Side-chain swaps in a minibinder against aspartate 1-decarboxylase

Target, bacterial aspartate 1-decarboxylase: MLREMLGGKIHSATLTETRLDYEGSCAVDRDLLDAAGIAVYERVHIYNINNGNRLDTYAIPAKRGSGKIGLNGAAARLGQAGDKVIIASYVQISDEELPKHRCKVVLVDGRNRVTKLISHKSERPK

Starting minibinder, 83 residues: GEEEKKKFEKEVEETIKILEALEDKEITEEQAEQISEKYAKLLKEAQELDVYTEAQQKLFELRSKFADKANALLQKQEEQLNQ

The site on the target combines a helical stretch carrying Asp31, Asp34 and Ala35, a loop from Lys63 to Ser66, and a basic region of strands and loop that includes Arg102, Lys104, Arg111 and Arg113. The binder meets it with its second and third helices and the loop between them. All structures and binding outcomes here are computed predictions, with no experimental affinities behind them. Each variant is made from, and compared with, the best design so far, called the working design.

Variant 1. The swap is D68N, and the predicted verdict is strongly destabilizing for binding. Asp68, on the binder's third helix, forms salt bridges with the target's Arg111 and Arg113, whereas the variant cannot be placed on the target with confidence. Asparagine keeps the size but drops the charge, which suggests that this arginine pair needs an anion.

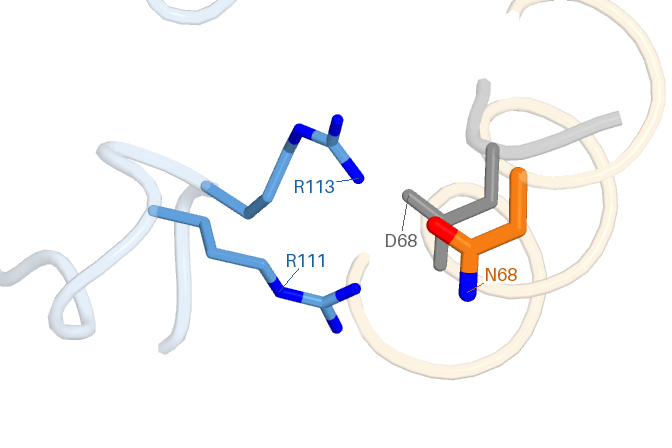
D68N laid onto the earlier design's pose, with the old side chain in gray, the new one in orange and the target's Arg111 and Arg113 in blue. Only one of the repeated predictions is pictured each time, with dashes for its possible hydrogen bonds; the text follows the consensus of the predictions, so the two can differ.

Variant 2. Judged against the working design, the K38R variant's predicted hold on the target is firmer. Neither lysine nor arginine at this second-helix position keeps a steady contact with the target, so the contacts do not explain the gain. K38R is carried forward.

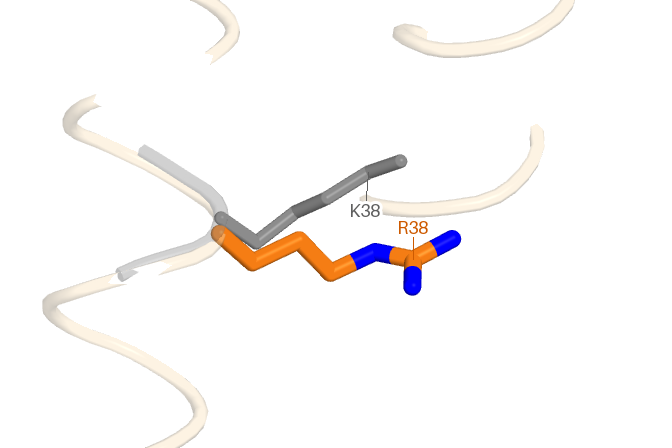
K38R, with no target residue near enough to be drawn.

Variant 3. For this binder, S64Q is predicted to hinder binding severely. Ser64, on the third helix, lies against the target's Arg113 and hydrogen-bonds to it, including through backbone. With glutamine, no reliable binding mode emerges. The longer side chain is still polar, but probably cannot fit so close an approach.

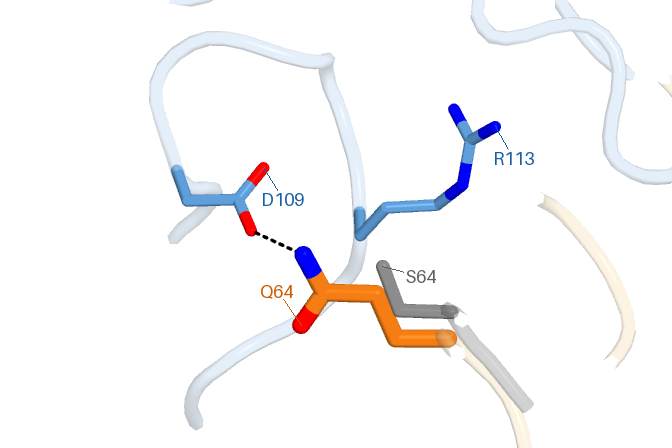
S64Q beside the target's Asp109 and Arg113.

Variant 4. The change is D50E, and it is computed to be highly destabilizing for binding. From the binder's loop, Asp50 forms salt bridges with the target's Arg102 and Lys104 and a hydrogen bond with Ser119. Glutamate leaves the docking uncertain despite keeping the charge. One extra methylene may carry the carboxylate past the spot where all three partners can reach it.

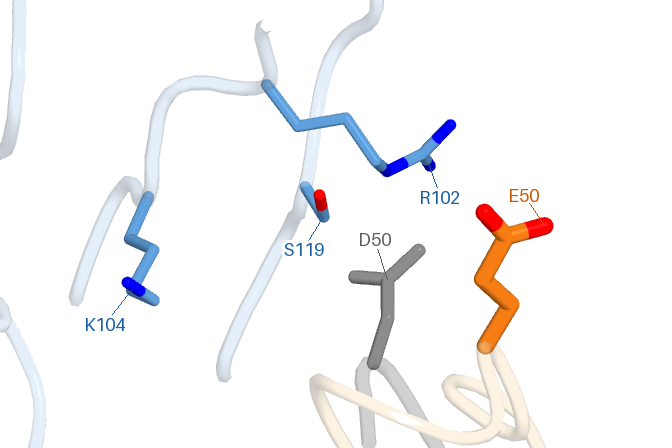
D50E with the target's Arg102, Lys104 and Ser119.

Variant 5. Next to the working design, D50Y/F60T has a far looser predicted hold. Tyrosine removes the binder's loop charge, while threonine shrinks Phe60, which lies from the third helix across the target's Val114, Thr115 and Leu117. No dependable complex is modelled, and either loss could be responsible.

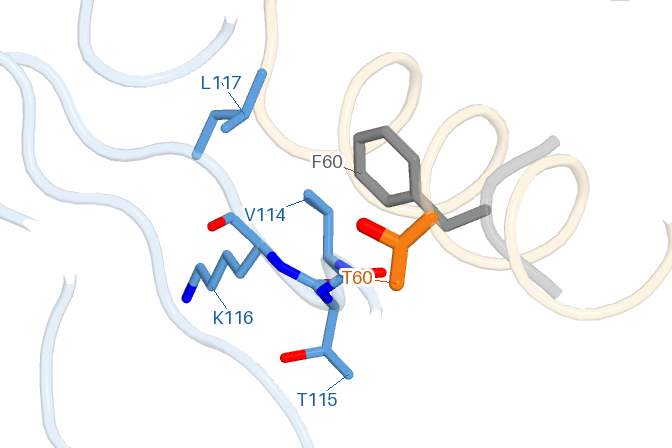
F60T, from the variant overlaid on the earlier pose, with target residues Val114 to Leu117.

Variant 6. For this binder, Q47M is predicted to be roughly binding-neutral. Gln47, on the second helix, rests against the target's Gly37 and makes a backbone hydrogen bond with Lys104. Methionine keeps both and adds packing against Lys104. The side-chain amide thus appears dispensable, but with no clear gain the working design keeps glutamine.

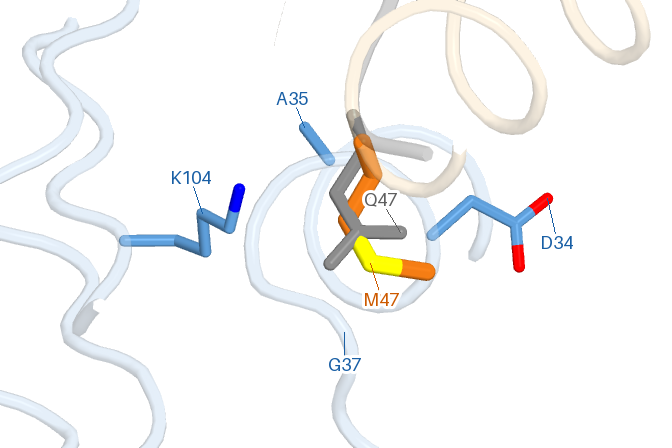
Q47M among the target's Asp34, Ala35, Gly37 and Lys104.

Variant 7. With K44E, the predicted verdict is sharply destabilizing. The binder's Lys44, on the second helix, touches the target's Asp34 but also sits near the like-charged Arg64. Glutamate might seem to relieve that repulsion, yet the variant finds no convincing placement. Putting an acid beside Asp34 may cost more than it gains near Arg64.

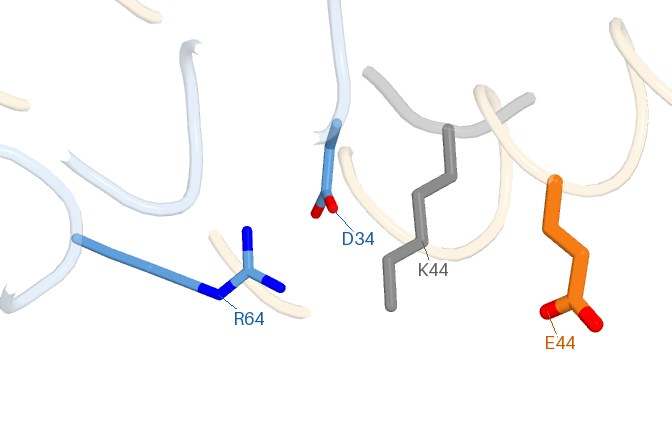
K44E with the target's Asp34 and Arg64.

Variant 8. Compared with the working design, Y39F is modelled to hold the target much more loosely. Tyr39, on the binder's second helix, packs against the target's Asp31, and removing just its hydroxyl leaves the pose in doubt. A polar ring tip may suit this acidic neighbor, but no hydrogen bond is seen, so the contacts do not account for so large a loss.

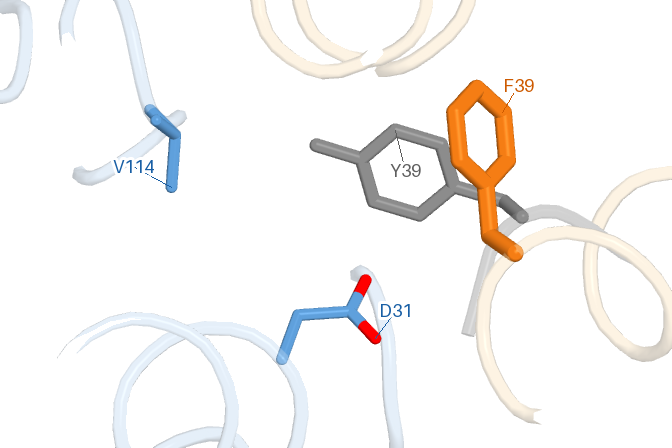
Y39F near the target's Asp31 and Val114.

Variant 9. For this binder, A40F/L43Q is expected to hinder binding greatly. On the second helix, Ala40 touches the target's Arg64, and Leu43 sits against Asp31 and Ala35. The variant has no trustworthy pose. Crowding at position 40 and a loss of nonpolar packing at 43 are both plausible, and this pair cannot separate them.

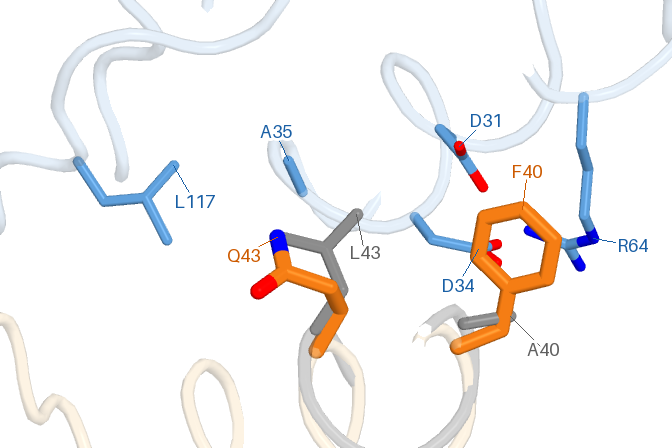
A40F/L43Q superposed on the earlier pose, with the target's Asp31, Asp34, Ala35, Arg64 and Leu117.

Variant 10. The swaps are L43Y/L74V, and together they are predicted to be strongly destabilizing. Tyrosine puts a ring where the binder's Leu43 meets the target's helix. Valine shortens third-helix Leu74, which leans on the target's Lys63, and is also less favorable in a helix. The complex becomes uncertain, with neither swap singled out.

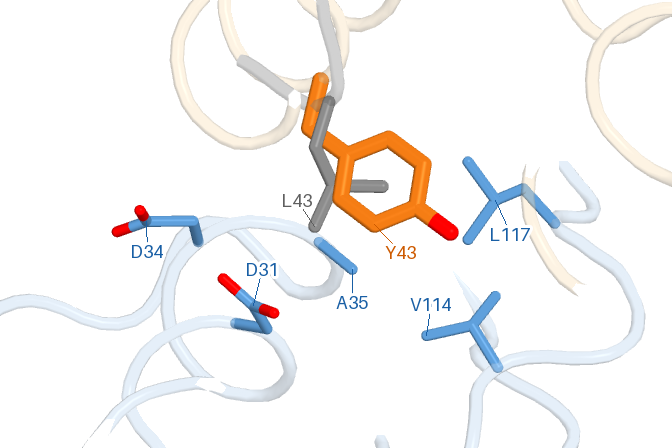
L43Y, from the variant set on the earlier pose, with the target's Asp31, Asp34, Ala35, Val114 and Leu117.

Variant 11. Measured against the working design, the predicted grip of L43N/Y52V is far weaker. Asparagine makes the binder's position 43 polar. Valine removes the loop's Tyr52 ring, which hydrogen-bonds to the target's Lys104 and packs against Leu117 and Ser119. No clear binding mode remains, perhaps because two packing surfaces shrink at once.

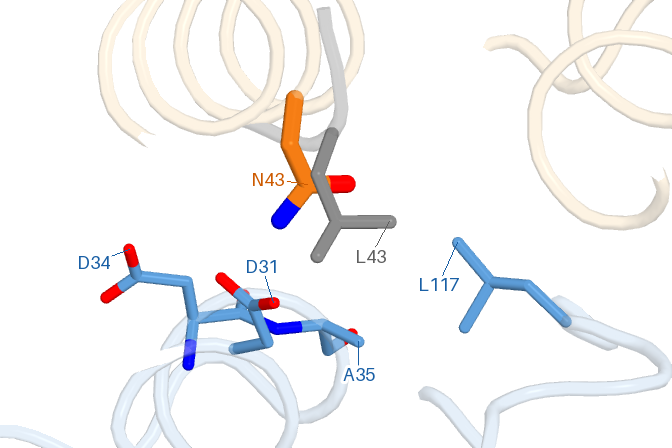
L43N with the target's Asp31, Asp34, Ala35 and Leu117.

Variant 12. For this binder, S64T hinders predicted binding badly. Threonine retains a hydroxyl that could bond to the target's Arg113, yet the variant does not dock reliably. Since an added methyl fares poorly, as glutamine does, the binder's position 64 seems to have very little spare room.

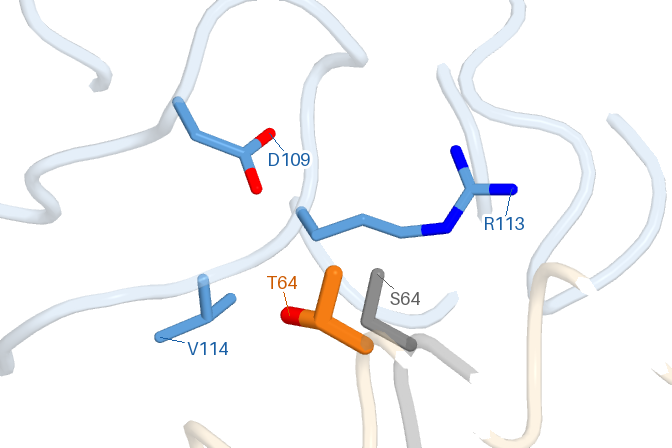
S64T beside the target's Asp109, Arg113 and Val114.

Variant 13. The swap is L43F, computed to be heavily destabilizing for binding. Leucine's fit against the target's Asp31 and Ala35 gives way to an unresolved pose. This variant isolates the binder's position 43 and shows that being hydrophobic is not enough. With the polar and aromatic replacements already tried in pairs, it suggests a preference for leucine's shape.

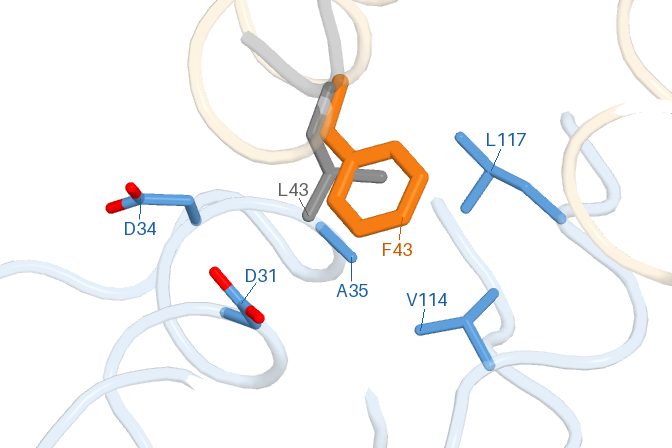
L43F with the target's Asp31, Asp34, Ala35, Val114 and Leu117.

Variant 14. Relative to the working design, Q57L/D68Y has a much looser modelled hold. Gln57, on the binder's third helix, only grazes the target's Thr115, while Asp68 pairs with Arg111 and Arg113. The variant cannot be positioned with certainty. Losing the acid could be enough, given D68N, although the effect of leucine remains unknown.

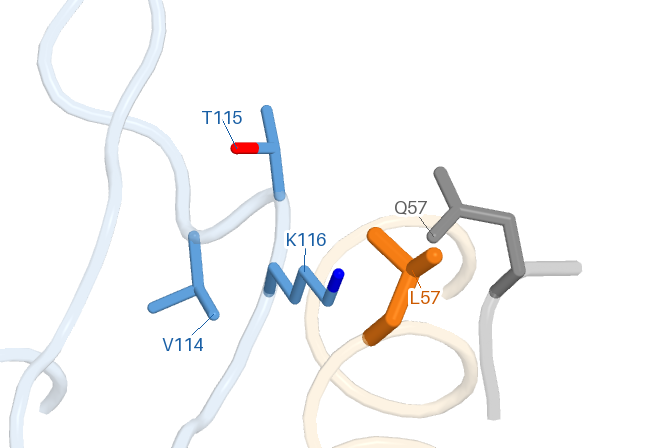
Q57L, from the variant laid over the earlier pose, with the target's Val114, Thr115 and Lys116.

Variant 15. For this binder, A40G/L74E is predicted to help binding. Where Ala40 packed against the target's Arg64, glycine just brushes Asp31, Asp34 and Arg64. Glu74 turns leucine's packing against the target's Lys63 into a salt bridge, and the binder's Gln47 gains contact with Ala35. The new charge pair may help, as may extra room for the second helix, but neither swap is tested alone. Both enter the working design.

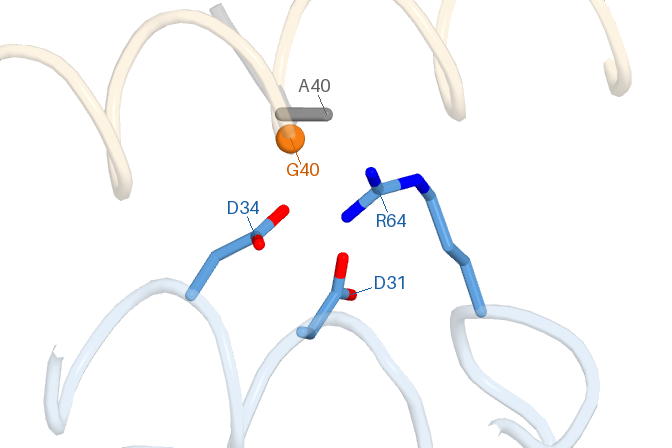
A40G facing the target's Asp31, Asp34 and Arg64.

Variant 16. The change is F60R/R63I, with a predicted verdict of severely destabilizing. On the binder's third helix, arginine replaces the ring covering the target's Val114, Thr115 and Leu117, and isoleucine cannot make Arg63's salt bridge to Asp31. No credible pose results. Each swap plausibly mismatches its surroundings, so the blame cannot be assigned.

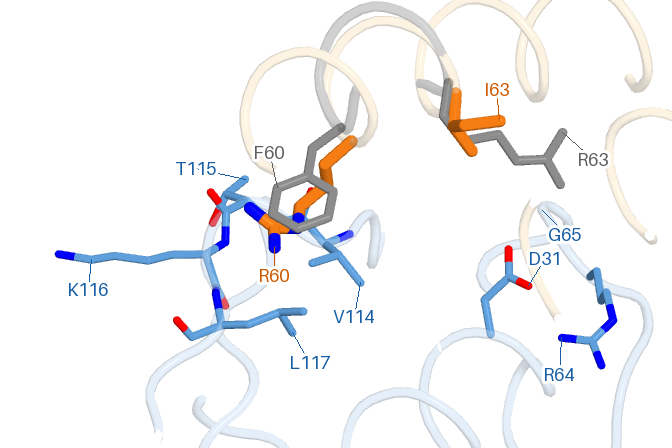
F60R/R63I placed on the earlier pose, with the target's Asp31, Arg64, Gly65 and Val114 to Leu117.

Variant 17. Set against the working design, G40D/K44A is expected to hold on far more loosely. Aspartate adds bulk and negative charge where the binder's Gly40 skims the target's Asp31 and Asp34, while alanine removes the lysine that touches Asp34. The placement becomes unreliable, possibly because both swaps make this face more negative opposite two acids.

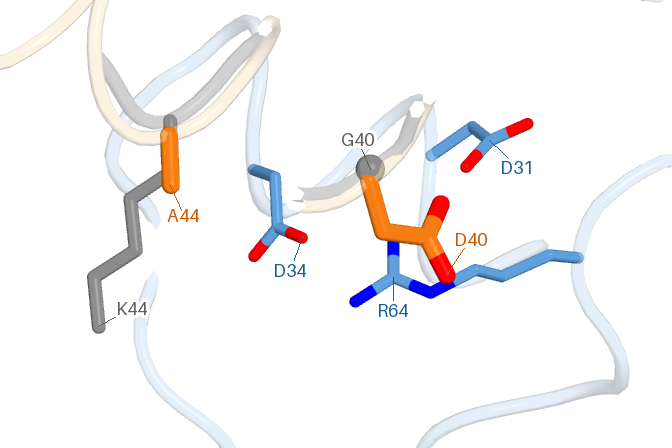
G40D/K44A overlaid on the earlier pose, with the target's Asp31, Asp34 and Arg64.

Variant 18. For this binder, D50K/S64E is modelled to hinder binding greatly. Lysine reverses the charge facing the target's Arg102 and Lys104. Glutamate could in principle pair with Arg113, but it occupies a binder position that seems cramped. The complex is poorly defined, in keeping with the earlier single swaps at both positions.

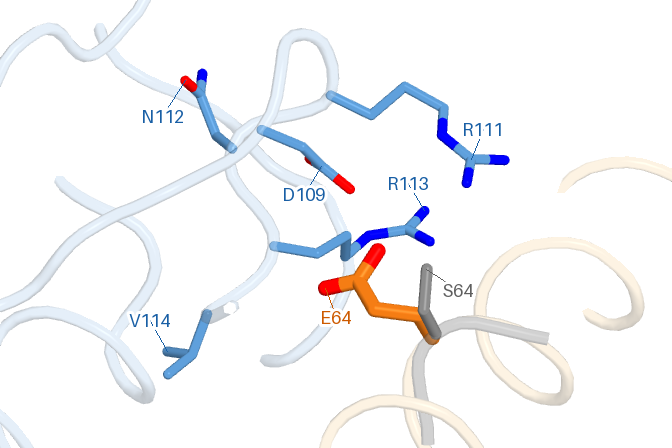
S64E, from the variant superposed on the earlier pose, with the target's Asp109 and Arg111 to Val114.

Variant 19. The swap is Q47W, and the predicted verdict is stabilizing for binding. Tryptophan keeps the Gly37 contact and the backbone hydrogen bond with the target's Lys104, gives up Ala35, and packs against Lys104. Elsewhere, the binder's Leu43 now touches Asp34, and Lys44 again lies near the like-charged Arg64. Methionine also reached Lys104 without a gain, so the benefit may come from laying a broad aromatic ring against the lysine. Q47W is kept.

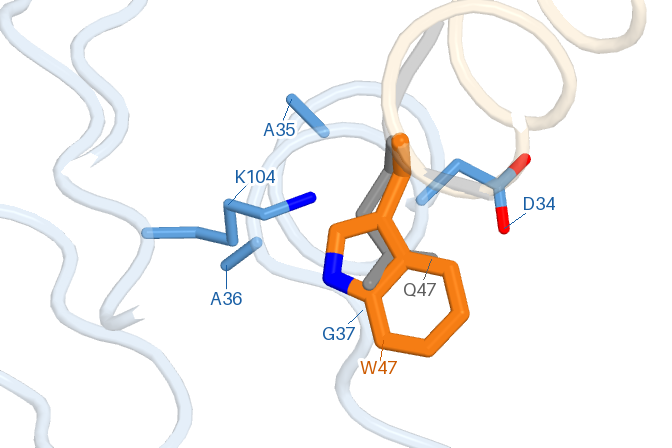
Q47W with target residues Asp34 to Gly37 and Lys104.

The best design overall carries K38R/A40G/Q47W/L74E. It is predicted to bind far better than the starting design, with a confidently modelled interface.

Final sequence: GEEEKKKFEKEVEETIKILEALEDKEITEEQAEQISERYGKLLKEAWELDVYTEAQQKLFELRSKFADKANALEQKQEEQLNQ

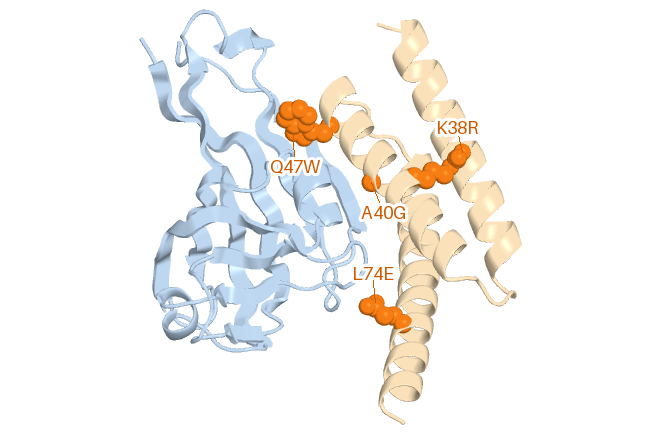
The final complex, with the target in pale blue, the binder in pale orange and the side chains that differ from the start as orange spheres.

For this target, the predictions favor precisely placed acids opposite its basic residues: the binder's Asp50 at Arg102 and Lys104, and Asp68 at Arg111 and Arg113. They also favor a small serine at binder position 64 against Arg113, leucine at 43 against Asp31, Asp34 and Ala35, tyrosine at 39 beside Asp31, lysine at 44 beside Asp34, and tryptophan at 47 against Gly37 and Lys104. Arginine at 38 is favored for no evident interface reason, and glycine at 40 and glutamate at 74 are supported only as a pair.

The binder's Tyr52 and Phe60 cover the target strand around Leu117, and its Arg63 pairs with Asp31. These look worth keeping, although each was changed only alongside another residue. Its Ala67 and Asn71, both untested, contact the target's Gly65. The predictions argue against lengthening Asp50, neutralizing Asp68, enlarging Ser64, putting a ring at 43 or adding acid opposite the target's Asp34. Even swaps as conservative as D50E, S64T and Y39F carry a large predicted cost here.